The starting design is a nanobody that lays its CDR3 along the N-terminal strand of its target, an HTH luxR-type domain-containing protein from Actinomycetes. CDR1 and CDR2 rest against the target's C-terminal helical region. All structures and binding effects here come from computation, and none has been measured.

Target sequence: MQGSSARLTEQELNVARLAREGLTNRDIGARLFISARTAEYHLRKVFTKLGIRGRAELKTALAELDSEAR

Starting nanobody, numbered sequentially like the target: QVQLVESGGGLVQAGGSLRLSCAASGFTFPILIMRWYRQAPGKEREWVAAIFTKSGSTYYADSVKGRFTISRDNAKNTVYLQMNSLKPEDTAVYYCNVISISSGLIVYNYWGQGTQVTVSA

Predicted structure:
Amino acid sequence: MQGSSARLTEQELNVARLAREGLTNRDIGARLFISARTAEYHLRKVFTKLGIRGRAELKTALAELDSEAR
Amino acid sequence: QVQLVESGGGLVQAGGSLRLSCAASGFTFPILIMRWYRQAPGKEREWVAAIFTKSGSTYYADSVKGRFTISRDNAKNTVYLQMNSLKPEDTAVYYCNVISISSGLIVYNYWGQGTQVTVSA
């Protein structure tokens, strides 16, 4: 059996939460003072780390993470 | 110790059905997502289906939609893949994959050892 781990960084979480709210990569970049390309890079890292394929699954993943934090 | 044990693979004729199981045990942190992947000889491992543990939301690759159903038994931490209308193209080793996450936001990614599915023409 194979296992690996990776930490979700604060910047990755910031980008992911804004993406869940519907902001485009350009809008995320403006909000966080990074480029749209950098926002896209962070989102791809979040998708890879969480094993999801895109923004639609991101909403579900973040909602479940929030319920675990309670 | 984390363990993922797949079962239910085998040889089946085209048009037939199989049900795969993956039993997950030994997890310290909550399981977020349980998934199935497959790998045919000489090809890259490809995603097949996913189920989120709390909401029960399911997602499928286009190549299997309408034929495969992922489901989960919450009480047993077991995920299933019901495969109907099987085609020779579905021949592959099927892998169980589990994502869990700690309170420190460390994402753990675990793979099973795989179960062979062979679909004859």

The binder's Leu105, Val107 and Asn109 pair their backbones with target Leu8, Ala6 and Ser4. Its Leu32, Phe52, Lys54 and Ser55 gather around target Glu64. Each step mutates the best design so far, the incumbent, and is compared with it.

Step 1. In which direction do P30A, V107N and Y108L push predicted binding?

Result: Sharply downward, so the starting design stays. In the incumbent, Pro30 rests on target Glu68, Val107 on target Leu8 and Tyr108 on target Ser5. The variant has no reliable pose, so its contacts are unknown. Putting polar asparagine against a leucine may be costly, but the mutations cannot be judged separately.

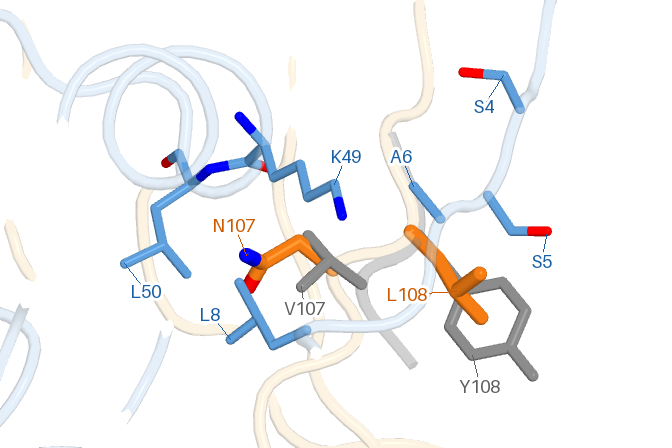
V107N and Y108L, overlaid on the earlier pose near target Ser5, Ala6 and Leu8, with old side chains gray, new ones orange and target residues blue. These views use one predicted model apiece and draw its polar contacts as dashes; the text follows the consensus of the predictions, so the two can differ.

Step 2. Is the Y108E variant predicted to be a poorer binder than the incumbent?

Result: No, an equivalent one, and it is not kept. The CDR3 tyrosine lies against target Ser5, whereas glutamate only grazes target Ser4 and Ser5. The ring's packing on this small polar residue seems to contribute little.

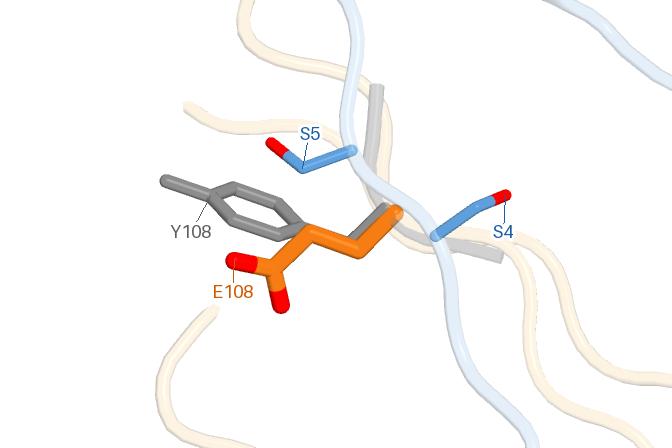
Y108E beside target Ser4 and Ser5.

Step 3. Do L32F and I106T make a better or a worse binder?

Result: A much better one by prediction, and it becomes the incumbent. In CDR1, Leu32 packs only against target Glu64, while phenylalanine also reaches target Leu50, Ala61 and Leu65. The binder's Phe52 gains contact with target Ile52. Thr106, like the isoleucine before it, just brushes the target strand. A larger ring filling a hydrophobic patch is the likelier cause, though neither mutation is tested alone.

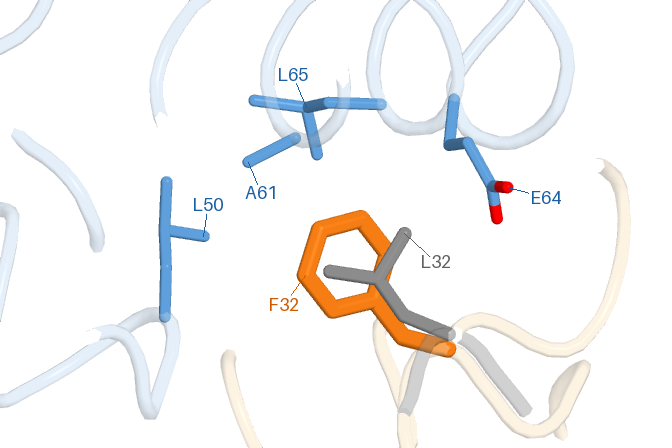
L32F among target Leu50, Ala61, Glu64 and Leu65.

Step 4. What is the likely effect of L105Y?

Result: Likely no real change, so Leu105 stays. Either CDR3 residue pairs its backbone with target Leu8 and touches target Leu65. Tyrosine adds packing on target Leu8 and Leu13, but its hydroxyl finds no partner, which may offset the extra contact.

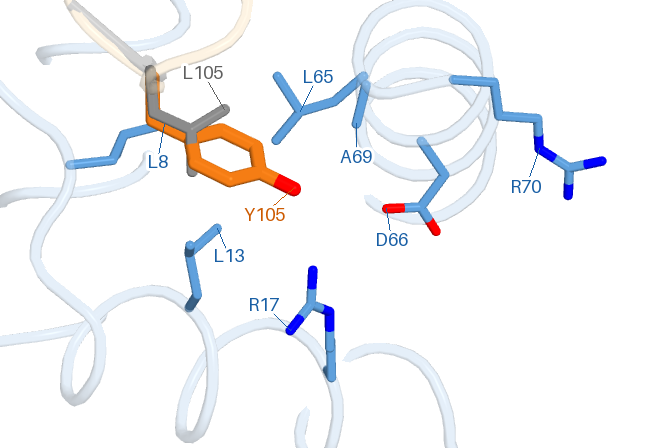
L105Y near target Leu8, Leu13, Arg17, Leu65 and Asp66.

Step 5. What is the verdict on S57E, Y59F and I99F?

Result: Unfavourable, with weaker predicted binding, and the incumbent stands. In CDR2, Phe59 still lies on target Glu57 but lacks the hydroxyl that bonded to target Thr60. The binder's Glu57 takes up a bond to that threonine, which serine hardly touched. In CDR3, Phe99 presses on target Leu50 and Gly51, which isoleucine only skimmed. The lost hydroxyl, added negative charge near an acidic helix, or crowding could each outweigh these gains.

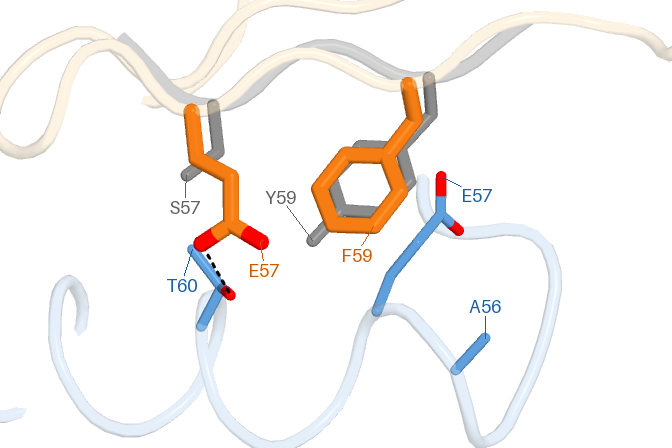
Y59F and S57E near target Ala56, Glu57 and Thr60.

Step 6. Would the nanobody bind better or worse after R35L?

Result: Better, according to the prediction, and Leu35 is carried forward. Arg35, at the end of CDR1, hydrogen-bonds to the backbone of target Gly51. Leucine keeps the packing there, framework Trp47 now bonds to that backbone, and Ile99 settles against target Leu50. The binder plausibly avoids the cost of burying a charge while still giving the glycine a partner.

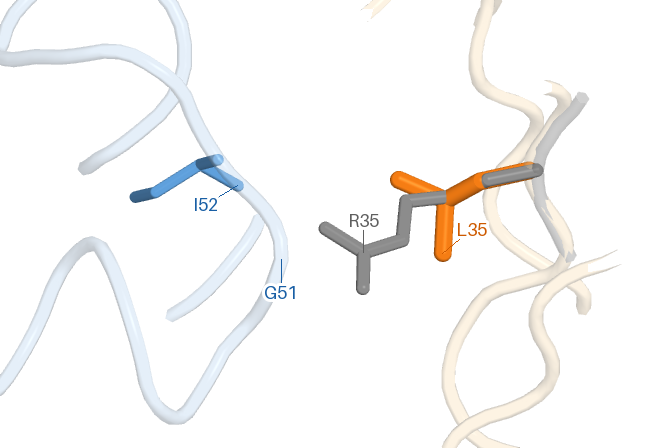
R35L beside target Gly51 and Ile52.

Step 7. In which direction do P30A and F32Y move predicted binding?

Result: Nowhere much, and neither is kept. Position 30 only grazes target Glu68, before and after. Tyr32 preserves the phenylalanine's packing and adds a hydrogen bond to the backbone of target Ala61, while the binder's Lys54 loses its bond to target Ser67. The patch appears to accept either ring.

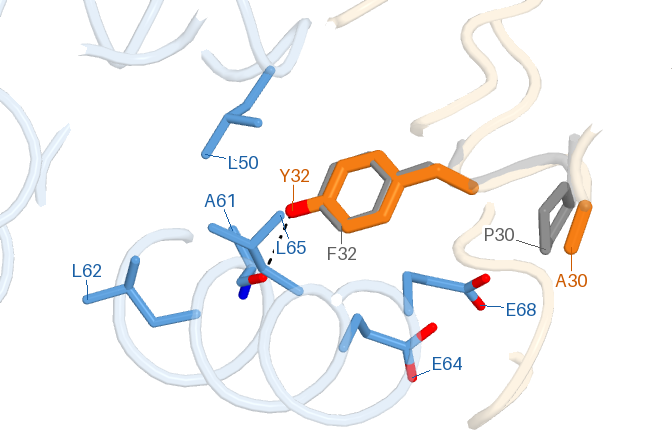
F32Y and P30A near target Leu50, Ala61, Leu65 and Glu68.

Step 8. Is the variant with F32L, S103R and V107P a poorer binder than the incumbent?

Result: Yes, far poorer in the prediction, and it is discarded. Leu32 gives up target Leu50, Ala61 and Leu65. Arg103 finds no stable contact, where serine skimmed target Ala69. Pro107 keeps a backbone bond to target Ala6 and packs on target Ala6, Leu8 and Lys49, but the binder's Leu105 loses its backbone bond to target Leu8. The emptied patch and the disturbed strand pairing are both plausible causes.

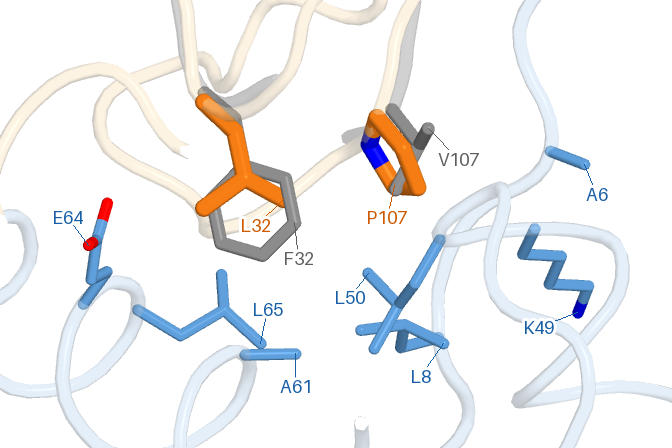
V107P and F32L near target Ala6, Leu8, Lys49, Leu50 and Leu65.

Step 9. Do F32L, I33S and G104S make a better or a worse binder?

Result: A much worse one, as modelled, so the incumbent holds. Leu32 again retains only target Glu64. Ser33 has even less reach than isoleucine, which brushed target Leu50, Gly51 and Ile52. Ser104 gains a backbone hydrogen bond with target Arg7, which glycine scarcely touched. F32L is common to this loss and the previous one, which strengthens the case for the ring without proving it.

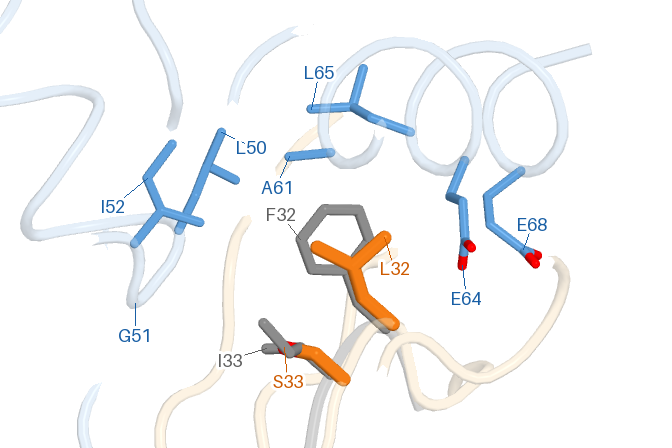
F32L and I33S near target Leu50, Gly51, Ile52 and Leu65.

Step 10. What is the likely effect of S103R alone?

Result: Likely no real change, and Ser103 stays. At the CDR3 tip, serine's faint contact with target Ala69 gives way to an arginine with no lasting partner. The binder's Lys54 gains a salt bridge to target Glu68, without evident benefit. S103R alone is therefore unlikely to explain step 8.

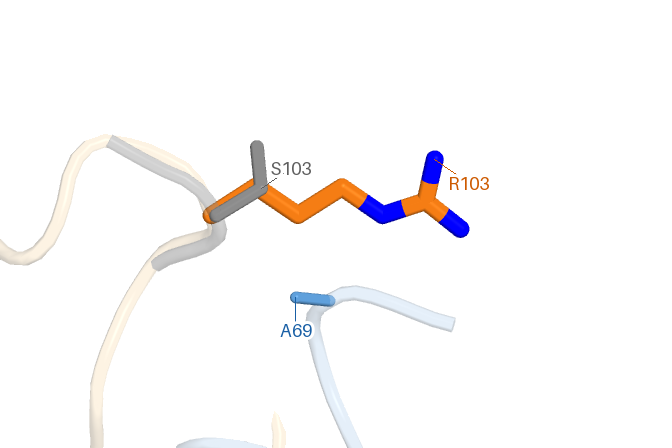
S103R near target Ala69.

Step 11. What is the verdict on F52T?

Result: Unfavourable, since predicted binding weakens, and Phe52 is retained. This CDR2 ring covers target Thr60, Ala61 and Glu64. Threonine reaches only the glutamate and hydrogen-bonds to it, as does the backbone of the binder's Thr53. These polar bonds, which must compete with water, apparently cannot replace broad packing on the helix.

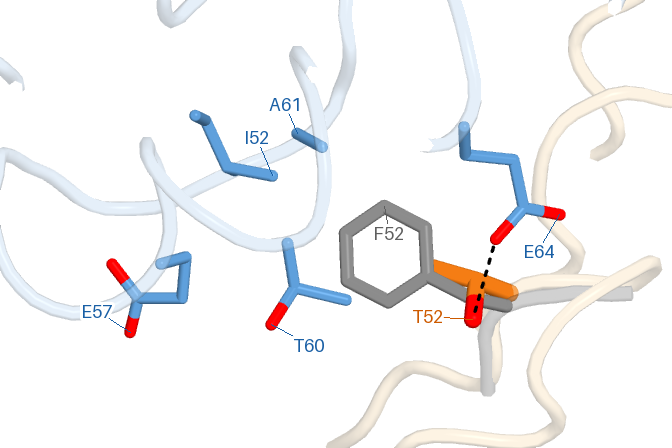
F52T near target Thr60, Ala61 and Glu64.

Step 12. Would the nanobody bind better or worse after S103R, L105Y and Y108H?

Result: Better, by prediction, and all three pass into the incumbent. Tyr105 keeps leucine's backbone bond to target Leu8 and its contact with target Leu65. It adds packing on target Leu13, Asp66 and Ala69 and, unlike in step 4, hydrogen-bonds to target Arg17 and Asp66. His108 trades packing on target Ser5 for a hydrogen bond, while Arg103, like serine, hardly meets the target. S103R and L105Y were each neutral alone, so the gain may come from His108 or from the combination, perhaps helped by Leu35.

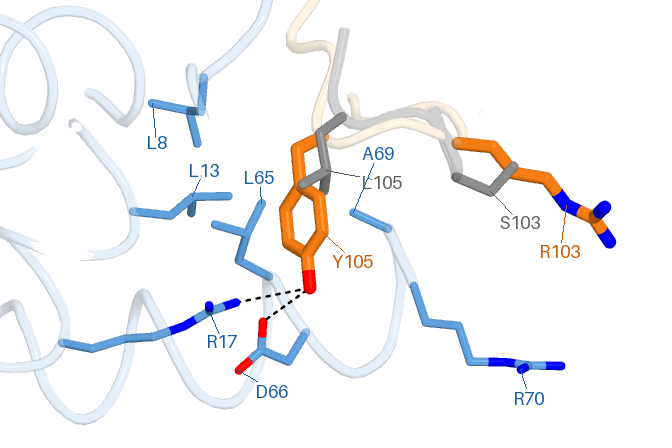
L105Y and S103R near target Leu13, Arg17, Asp66 and Ala69.

Step 13. In which direction do L35D, K54P and H108F push predicted binding?

Result: Steeply downward, and none is kept. Asp35 loses leucine's packing on target Gly51, and the binder's Trp47 loses its bond there. Pro54, which has no backbone NH, gives up lysine's hydrogen bonds to target Glu64 and Ser67. Phe108 touches target Ser5 but cannot hydrogen-bond to it. With several regions disturbed, the blame cannot be divided.

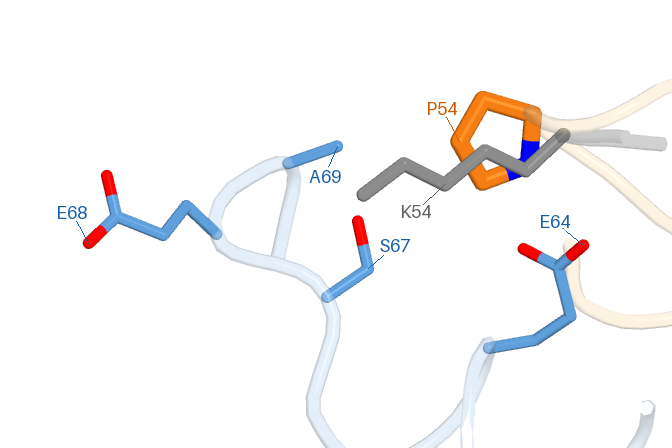
K54P near target Glu64, Ser67 and Glu68.

Step 14. Is the variant with P30N and N109D a poorer binder than the incumbent?

Result: Yes, it is predicted to be poorer, and it is dropped. Asn30 keeps proline's contact with target Glu68 and adds a hydrogen bond. Asp109 preserves asparagine's backbone bond to target Ser4. These contacts do not explain the loss, though a looser CDR1 or the new charge might.

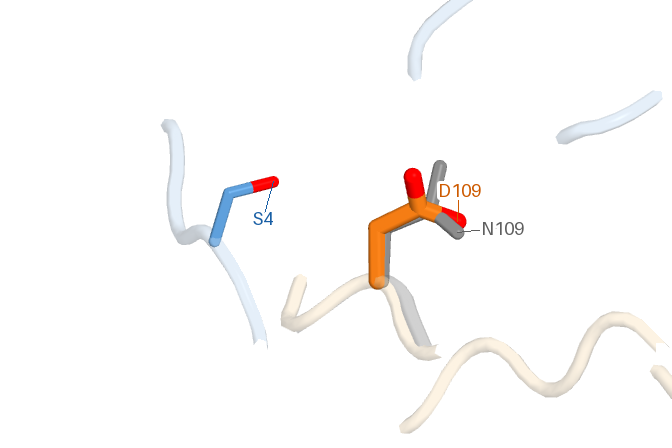
N109D beside target Ser4.

Step 15. Do L35R, S57V and H108Y make a better or a worse binder?

Result: A far worse one in the model, leaving the incumbent in place. Arg35 reclaims the backbone of target Gly51 from the binder's Trp47, and framework Tyr60 loses its backbone bond to target Arg53. Val57 packs on target Thr60, which serine only grazed, and Tyr108 exchanges the hydrogen bond to target Ser5 for packing. Step 6 makes the returning arginine a suspect, but losing histidine may matter too.

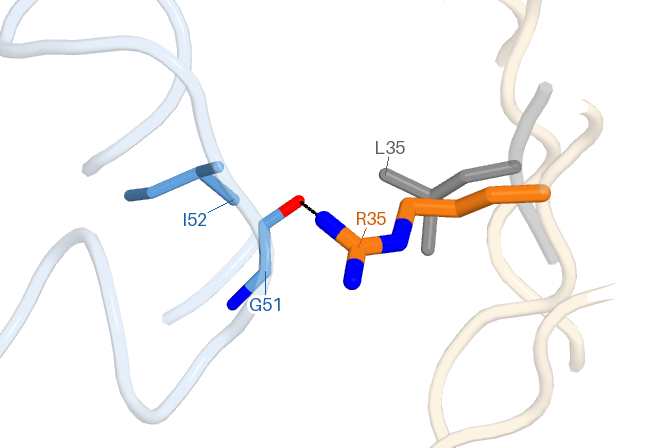
L35R beside target Gly51 and Ile52.

Step 16. What is the likely effect of F32W, K54Y and Y105R?

Result: Likely a large loss in binding, and the variant is set aside. Trp32 keeps the ring's packing and adds a bond to the backbone of target Leu50, though the binder's Ile99 loses contact with that leucine. Tyr54 lacks lysine's hydrogen bonds to target Glu64 and Ser67. Arg105 keeps the strand pairing but forfeits tyrosine's bonds to target Arg17 and Asp66, and brings its positive charge close to that arginine. Repulsion, lost bonds and crowding may all contribute.

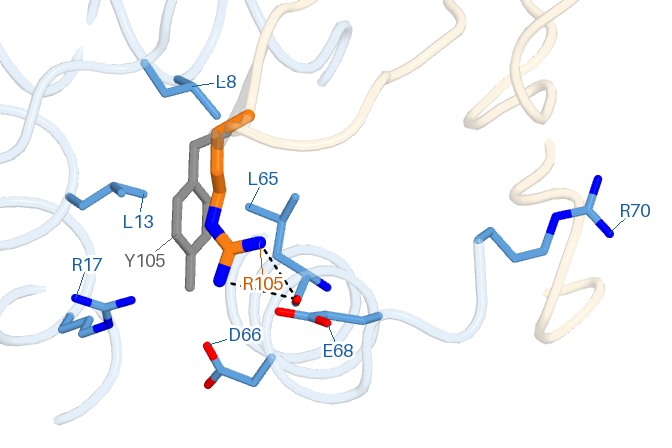
Y105R near target Leu8, Arg17, Leu65 and Asp66.

The best design overall is the one from step 12, carrying L32F, R35L, S103R, L105Y, I106T and Y108H. Its interface is modelled with confidence, and it is predicted to bind far better than the start.

Final sequence: QVQLVESGGGLVQAGGSLRLSCAASGFTFPIFIMLWYRQAPGKEREWVAAIFTKSGSTYYADSVKGRFTISRDNAKNTVYLQMNSLKPEDTAVYYCNVISISRGYTVHNYWGQGTQVTVSA

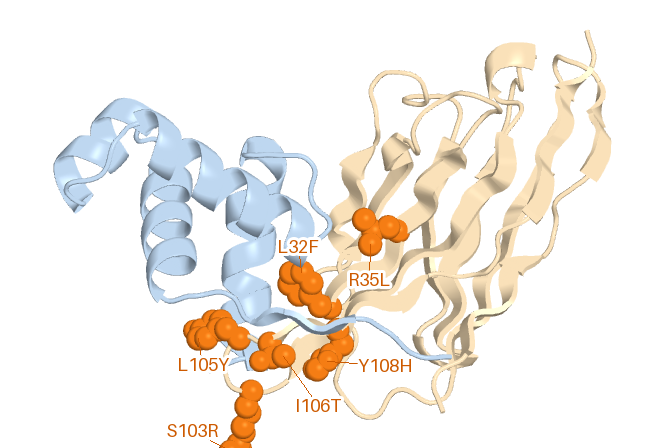
The final complex, with the target pale blue, the binder pale orange and side chains that differ from the start as orange spheres.

The predictions favor a binder that pairs with the target's N-terminal strand and covers its helical face with aromatic rings. Positions 105, 107 and 109 supply the backbone pairing. Position 32 suits phenylalanine or tyrosine against target Leu50, Ala61 and Leu65, and position 52 suits phenylalanine over target Thr60, Ala61 and Glu64. At 35, leucine is favored over arginine, leaving Trp47 to bond with target Gly51.

Tyr105, bridging target Arg17 and Asp66, and His108, bonded to target Ser5, are favored as part of a combination. Lys54 and Ser55 at target Glu64, and Tyr59 at target Thr60, look worth preserving, while position 103 appears tolerant.

The predictions argue against shrinking the rings at 32 and 52 or placing charge at 35. On evidence from combined mutations only, they also discourage arginine at 105 and proline or asparagine at 107. An extra hydrogen bond is no guarantee of a predicted gain, especially when it costs packing.